# Refining a Nanobody Against a T9SS Sorting Domain

The target is the T9SS type A sorting domain-containing protein from Flammeovirga.

Target sequence: MLLEKLTLSAPKWELINWKLYPTLVTDITTIFPPNKNDKYLIEIWDLGNLKQFFSEFSEGETILDTSKWVKGTYRIDITFKEQRHSYKVLKTT

Starting nanobody sequence: QVQLQESGGGLVQPGGSLRLSCAASGSSVTNYDMGWYRQDPGKGRELVALIFRSGSTEYAGSVKGRFTISRDNAKNTVYLEMSSLKPEDTAVYYCNARPKDLSPGGDQFWGQGTQVTVSS

Co-folded model of the target and the binder:
């Protein structure tokens, strides 16, 4: 049964309808904001080296080229209207 | 691809104003998200302002309310109007054209930069 009411531990309201797909990546992954005019900050961390290597604003759907990423685990942070949500992404090849 | 040429930099006193221009050739500015970045010697490059293809804008917090980015599609030119300039705004300013596909270390197009110095 899905949650039918707001809880204090629920994700922030603005980020519920955001998608990042796929999270098992080879060449690309795509960020899908709920609205085509949504503006947001993308920050990408290489968790193997504990290093941020990407920080850019974007608007609407964003294709991230992962083809040159070293195999490993990454965190992609999306900040929209001062609310941050993180996605764990695995570069498999 | 697009070539970018910045102009309008110079020496200005604190509180002063400057207008930077970025003339594009080889492609239309409307094909890119356009931006201004700045860099101090020995530091990384930081975003100053973006104008997206849609015409919407984003600013670094340190310049919000003082700087305005705009685009003139007929002249294929992007501007940065800078007012209330502070010594910490001293940097080389670069115009940037960013393609739709974002790639860390990927293809973005840069001008050669224009120096802005804010000093009494």
């Amino acid at each position: 049964m899905l949650l039918e009411k707001l809880t204090l531990s629920a994700p922030k309201w603005e980020l519920i309808n955001w998608k990042l797909y796929p999270t098992l990546v080879t060449d690309i992954t795509t960020i899908f904001p709920p609205n085509k005019n949504d503006k947001y900050l993308i920050e990408i961390w290489d968790l193997g080296n504990l290093k941020q290597f990407f920080s850019e604003f974007s608007e609407g759907e964003t294709i991230l080229d992962t083809s040159k990423w070293v195999k490993g685990t990454y965190r992609i942070d999306i900040t929209f209207k001062e609310q941050r949500h993180s996605y764990k992404v695995l570069k498999t090849t | 691809q697009v070539q970018l040429q910045e102009s309008g930099g110079g020496l200005v006193q604190p509180g002063g104003s400057l207008r930077l221009s970025c003339a594009a050739s080889g492609s239309s500015v409307t094909n890119y998200d356009m931006g201004w970045y700045r860099q101090d010697p020995g530091k990384g490059r930081e975003l100053v302002a973006l104008i997206f293809r849609s015409g919407s804008t984003e600013y670094a917090g340190s310049v919000k309310g003082r700087f305005t980015i705009s685009r003139d599609n007929a002249k294929n030119t992007v501007y940065l109007e800078m007012s209330s300039l502070k010594p910490e705004d001293t940097a080389v300013y670069y115009c940037n054209a960013r393609p739709k596909d974002l790639s860390p270390g990927g293809d973005q197009f840069w001008g050669q930069g224009t120096q802005v110095t804010v000093s009494s």

Every structure and every effect on binding described here was computed by a structure prediction model that scores interfaces; nothing was measured. Residues are numbered sequentially along each chain.

## CDR2 over F57 and K39

The first candidate carries L50Y, a swap in CDR2 of the binder. The interface with the target after L50Y is predicted to be much less stable than that of the reference, which at this stage is the starting design, so the swap is dropped. In the reference, L50 rests against target F57. With Y50 the model finds no dependable binding arrangement. Tyrosine is bulkier than leucine and carries a polar hydroxyl, which may not suit the space beside F57.

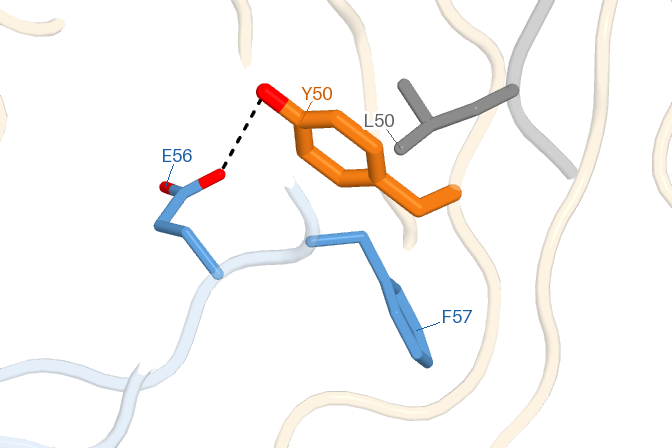
Close-up of L50Y, with the old side chain in gray, the new one in orange and target residues E56 and F57 in blue. Dashes in these pictures mark polar contacts in a single prediction; the text goes by what most predictions agree on, which may be fewer bonds.

The next candidate joins two swaps, F52D in CDR2 and K100M in CDR3. The predicted affinity of the F52D/K100M variant, set against the reference, comes out far behind, and the starting design stays in place. F52 lies against target K39, F57, S58 and E59, while K100 makes only slight contact with I63. Neither new residue is placed with confidence. Aspartate gives up the aromatic surface and brings negative charge near E59, a likely handicap, but the pair was tried together and the loss cannot be assigned to either swap.

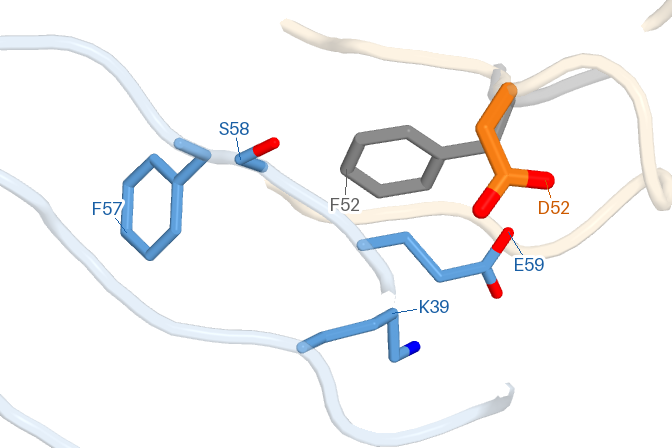
Close-up of F52D, laid onto the earlier design's pose, with target residues K39, F57, S58 and E59.

The following candidate has a single CDR2 swap, F52P. F52P is expected to leave the binder a much weaker one, and the reference is unchanged. The phenylalanine's contacts with target K39, F57, S58 and E59 have no reliable counterpart, because the model does not settle on a bound pose. Proline is smaller and not aromatic, so it probably cannot replace the broad surface that F52 offers.

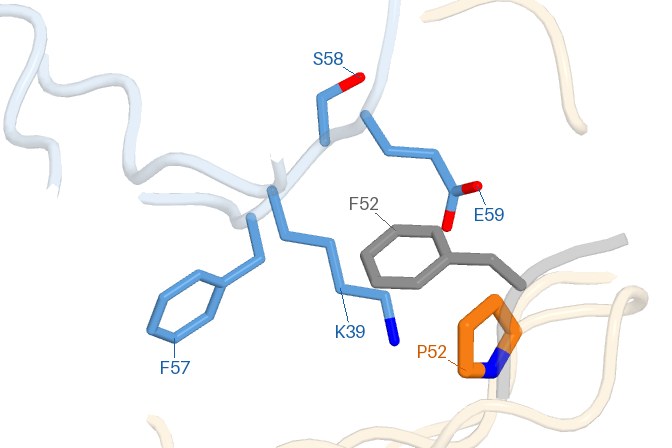
Close-up of F52P, with target residues K39, F57, S58 and E59.

## CDR3 beside F54, T62 and E56

The next candidate carries L102I, in CDR3. Following L102I, the target is predicted to be bound better than by the reference, and the swap is carried forward. L102 packs against target F54 and T62, and its backbone hydrogen-bonds with the backbones of I63 and D65. I102 keeps all of this and adds contact with L64. Elsewhere, S56 of the binder gains a hydrogen bond to target K39. The extra greasy contact with L64 is a plausible source of the gain.

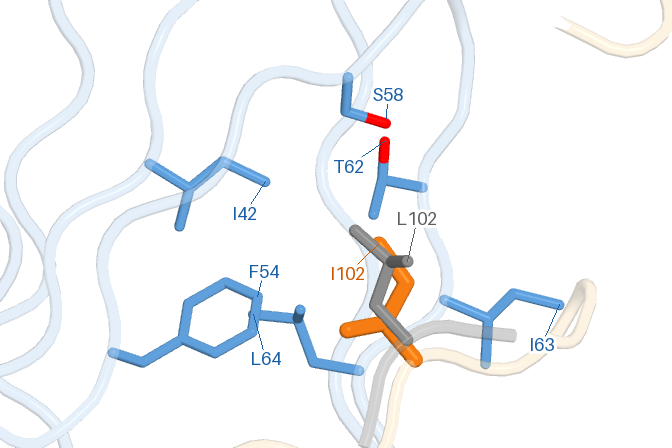
Close-up of L102I, with target residues I42, F54, S58, T62, I63 and L64.

The next candidate carries R98K, also in CDR3. Within the binder, the R98K change is predicted to decrease affinity for the target, so the reference keeps its arginine. R98 forms a salt bridge with target E56, and its side chain hydrogen-bonds to the backbone of F57. K98 retains the salt bridge and packs against E56, but the bond to F57 is gone, as is the packing of binder E58 on F57. Positive charge alone seems not to be enough here.

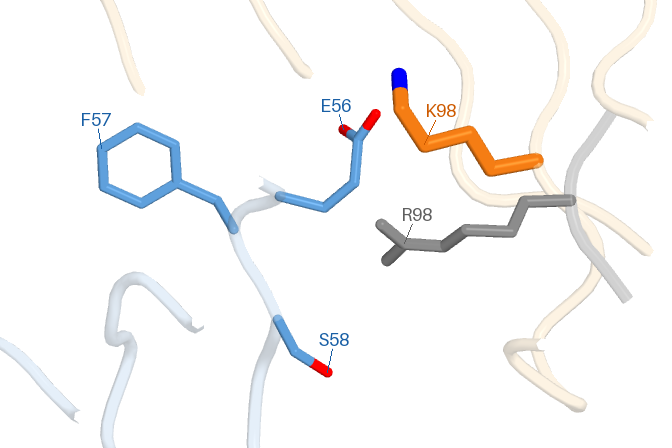
Close-up of R98K, with target residues E56, F57 and S58.

## Polar partners at K39, E59 and E56

The next candidate carries S56D, in CDR2. Looking at S56D, the predicted binding verdict is neutral: it ranks about level with the reference, which is kept. S56 hydrogen-bonds to target K39. D56 is not seen to keep that bond, and its negative charge sits close to that of E59. Those changes would suggest a loss, so the contacts do not explain the even result.

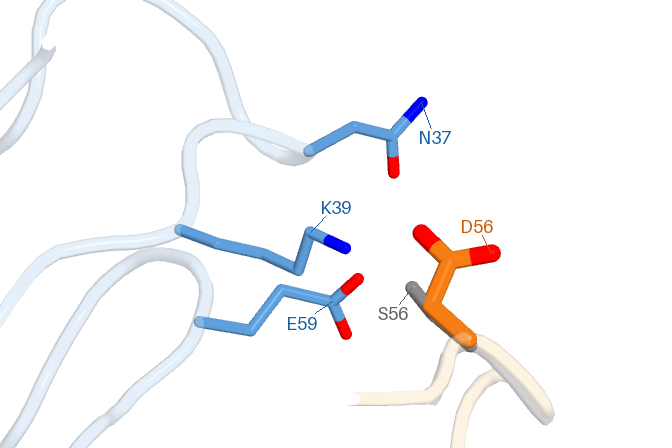
Close-up of S56D, with target residues N37, K39 and E59.

The next candidate carries Q108D, towards the end of CDR3. The interface with the target after Q108D is predicted to be much less stable, and the reference stands. Q108 only grazes target F54 and E56, yet with D108 the model offers no trustworthy pose. One likely factor is charge: aspartate would place a second negative group near E56, where glutamine is neutral.

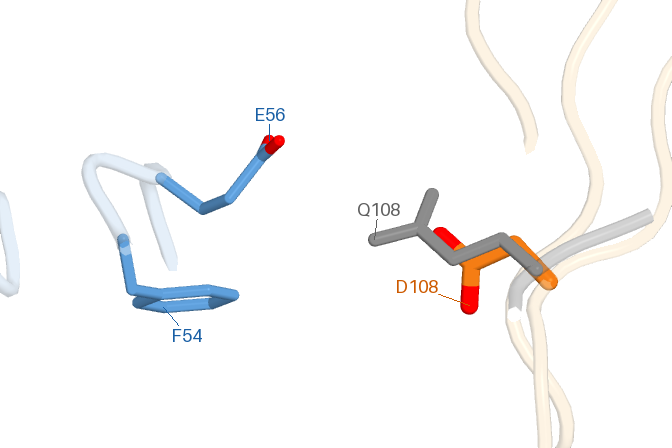
Close-up of Q108D, laid onto the earlier design's pose, with target residues F54 and E56.

The next candidate returns to CDR3 position 98 with R98S. The predicted affinity of the R98S variant, set against the reference, comes out behind, and arginine remains. S98 still hydrogen-bonds to target E56, but the salt bridge and the bond to the backbone of F57 are both lost. The bond between binder S56 and target K39 also disappears. Serine is short and uncharged, so it probably makes a poorer partner for the acidic E56.

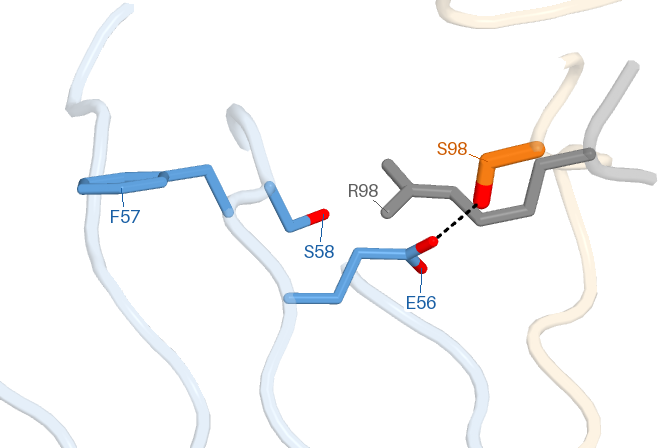
Close-up of R98S, with target residues E56, F57 and S58.

## F52 and P104

The next candidate carries F52W, in CDR2. F52W is expected to leave the binder a much weaker one, and the reference is retained. Phenylalanine lies against target K39, F57, S58 and E59; for W52 no pose can be relied on. Tryptophan is also aromatic, so aromaticity by itself does not appear sufficient, and its larger size may be the difficulty.

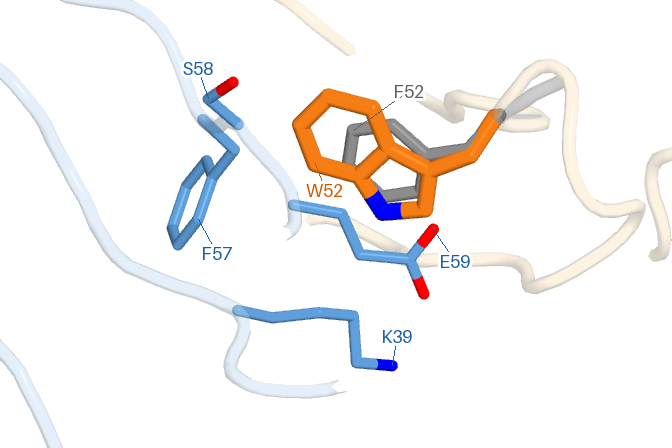
Close-up of F52W, laid onto the earlier design's pose, with target residues K39, F57, S58 and E59.

The next candidate pairs F52Y in CDR2 with P104H in CDR3. Following F52Y/P104H, the target is predicted to be bound far worse than by the reference, so neither swap is kept. F52 covers K39, F57, S58 and E59 of the target, and P104 packs against I44, F53, F54 and W69. The model cannot place either replacement with confidence. Both add polarity next to largely greasy surface, which may hurt, but the result does not separate their effects.

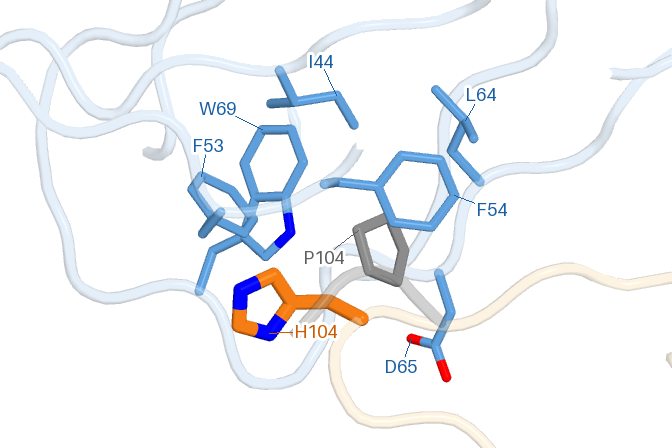
Close-up of P104H, with target residues I44, F53, F54, L64, D65 and W69.

## CDR3 from I63 to W69

The next candidate carries D101N, in CDR3. Within the binder, the D101N change is predicted to increase affinity for the target, and N101 joins the reference. Aspartate and asparagine both pack against target I63, while binder L50 loses its packing on F57. The listed contacts therefore do not account for the gain, though removing a charge beside greasy I63 may help.

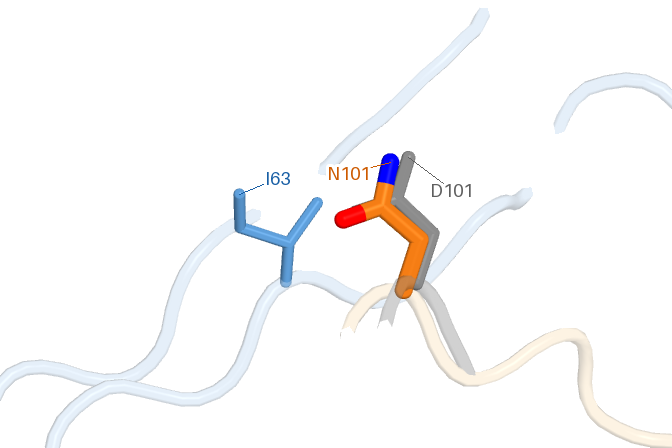
Close-up of D101N, with target residue I63.

The next candidate carries P104I, in CDR3. Looking at P104I, the predicted binding verdict is unfavorable, and proline stays in the reference. P104 touches target I44, F53, F54 and W69; I104 keeps only F53 and W69. Around E56, binder Y37 gains a hydrogen bond while Q108 loses one. Isoleucine is greasy too, so the likelier problem is the reduced contact rather than polarity.

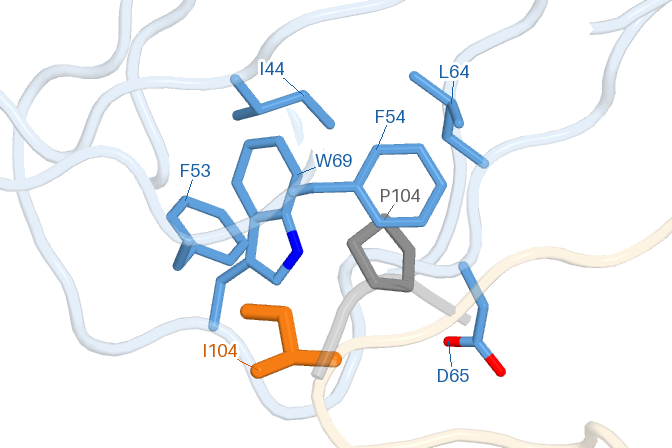
Close-up of P104I, with target residues I44, F53, F54, L64, D65 and W69.

The next candidate tries R98K again, now in a reference that contains I102 and N101. The interface with the target after R98K is predicted to be less stable, and arginine is kept. As before, lysine holds the salt bridge with target E56 but loses the hydrogen bond to the backbone of F57. This time Y37 gains a hydrogen bond to E56 and L50 packs on F57, and these additions apparently do not make up the difference.

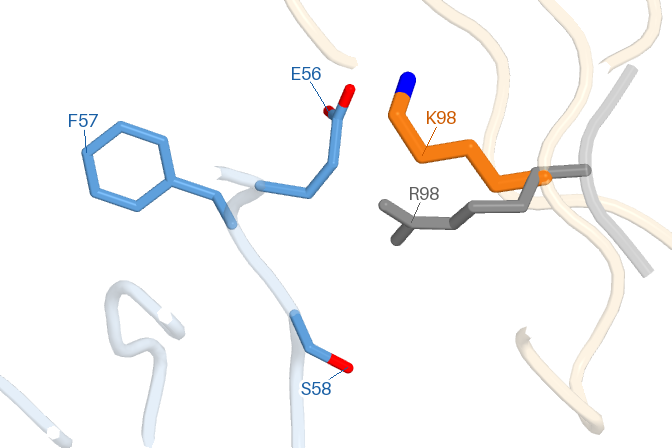
Close-up of R98K in the later reference, with target residues E56, F57 and S58.

The next candidate joins L50I in CDR2 with P104D in CDR3. The predicted affinity of the L50I/P104D variant, set against the reference, comes out far behind, and both swaps are dropped. Position 50 has only slight contact with target F57 before and after. At 104, proline's contacts with I44, F53, F54 and W69 shrink to F53 alone. Y37 gains contact with E56, and Q108 loses its hydrogen bond there. A charged aspartate suits this greasy patch poorly, a probable contributor, although the swaps were not tested apart.

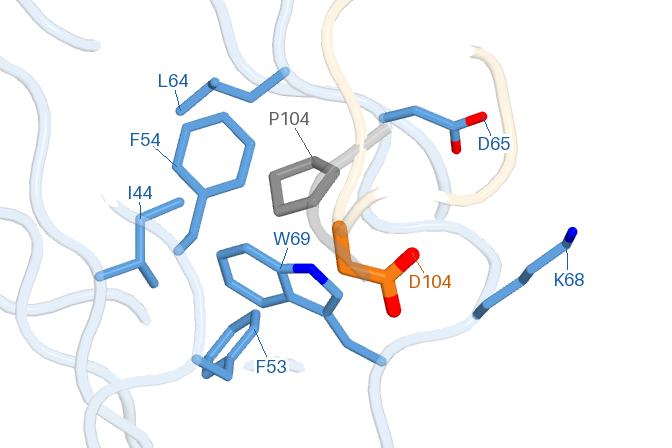
Close-up of P104D, with target residues I44, F53, F54, L64, D65, K68 and W69.

The next candidate carries G105L, in CDR3. G105L is expected to leave the binder a much stronger one, and L105 enters the reference. Glycine, which has no side chain beyond a hydrogen, makes no lasting contact with the target. Leucine packs against F53, K68 and W69, while neighboring P104 gives up its contact with W69. The new greasy surface against F53 and W69 probably outweighs that loss.

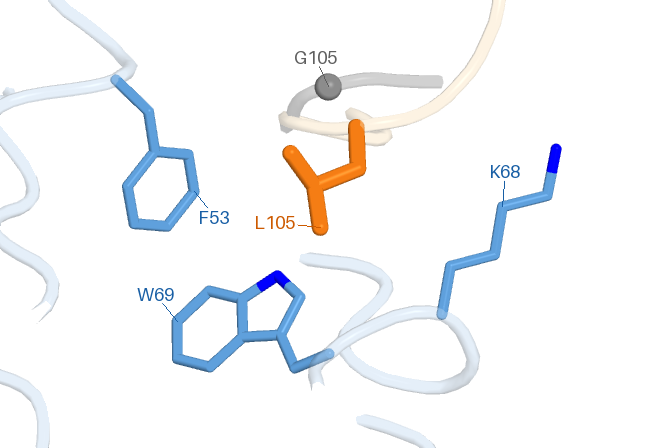
Close-up of G105L, with target residues F53, K68 and W69.

The next candidate joins N31S in CDR1 with N101I in CDR3. Following N31S/N101I, the target is predicted to be bound better than by the reference, and both swaps are carried forward. Position 31 has no lasting target contact with either residue, and position 101 packs against I63 in both cases. Isoleucine matches the greasy character of I63 better than asparagine does, a possible reason, but the two swaps were never separated.

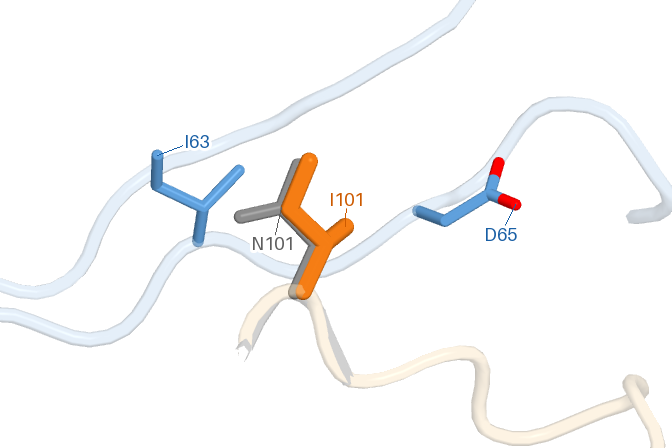
Close-up of N101I, with target residues I63 and D65.

## The finished interface

This last candidate is the overall best, predicted to bind far better than the starting design. It differs from it by N31S, D101I, L102I and G105L.

Final nanobody sequence: QVQLQESGGGLVQPGGSLRLSCAASGSSVTSYDMGWYRQDPGKGRELVALIFRSGSTEYAGSVKGRFTISRDNAKNTVYLEMSSLKPEDTAVYYCNARPKIISPLGDQFWGQGTQVTVSS

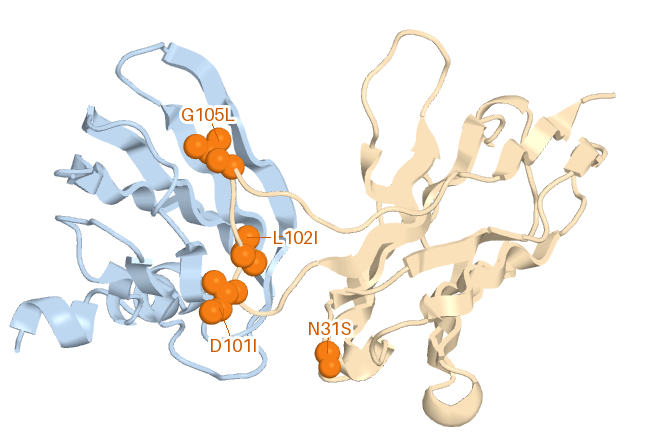
The whole final complex, with the target in pale blue, the binder in pale orange and the side chains that differ from the start as orange spheres.

## What this target wants from a binder

The predictions favor a greasy CDR3 stretch set against the target's own greasy residues. Position 102 does best with isoleucine, reaching F54, T62 and L64. Position 105 rewards leucine against F53 and W69. Position 101 gains when aspartate becomes neutral, and isoleucine may improve it further, though that swap came with N31S. Position 104 favors proline: isoleucine is worse, and histidine and aspartate appeared only in losing pairs.

In CDR2, phenylalanine at 52 is the safest choice. Proline and tryptophan each cost a great deal alone, and aspartate and tyrosine fared as badly in company. Leucine at 50 is preferable to tyrosine; isoleucine there remains unresolved. Position 56 seems to accept serine or aspartate equally.

For acidic E56, position 98 wants arginine, which pairs with the charge and also bonds to the backbone of F57. Lysine and serine manage only part of this. Aspartate at 108, near the same glutamate, is best avoided. Binder E58, by contrast, has a basic partner in K39, but no replacement was tried there, so its importance is still an inference.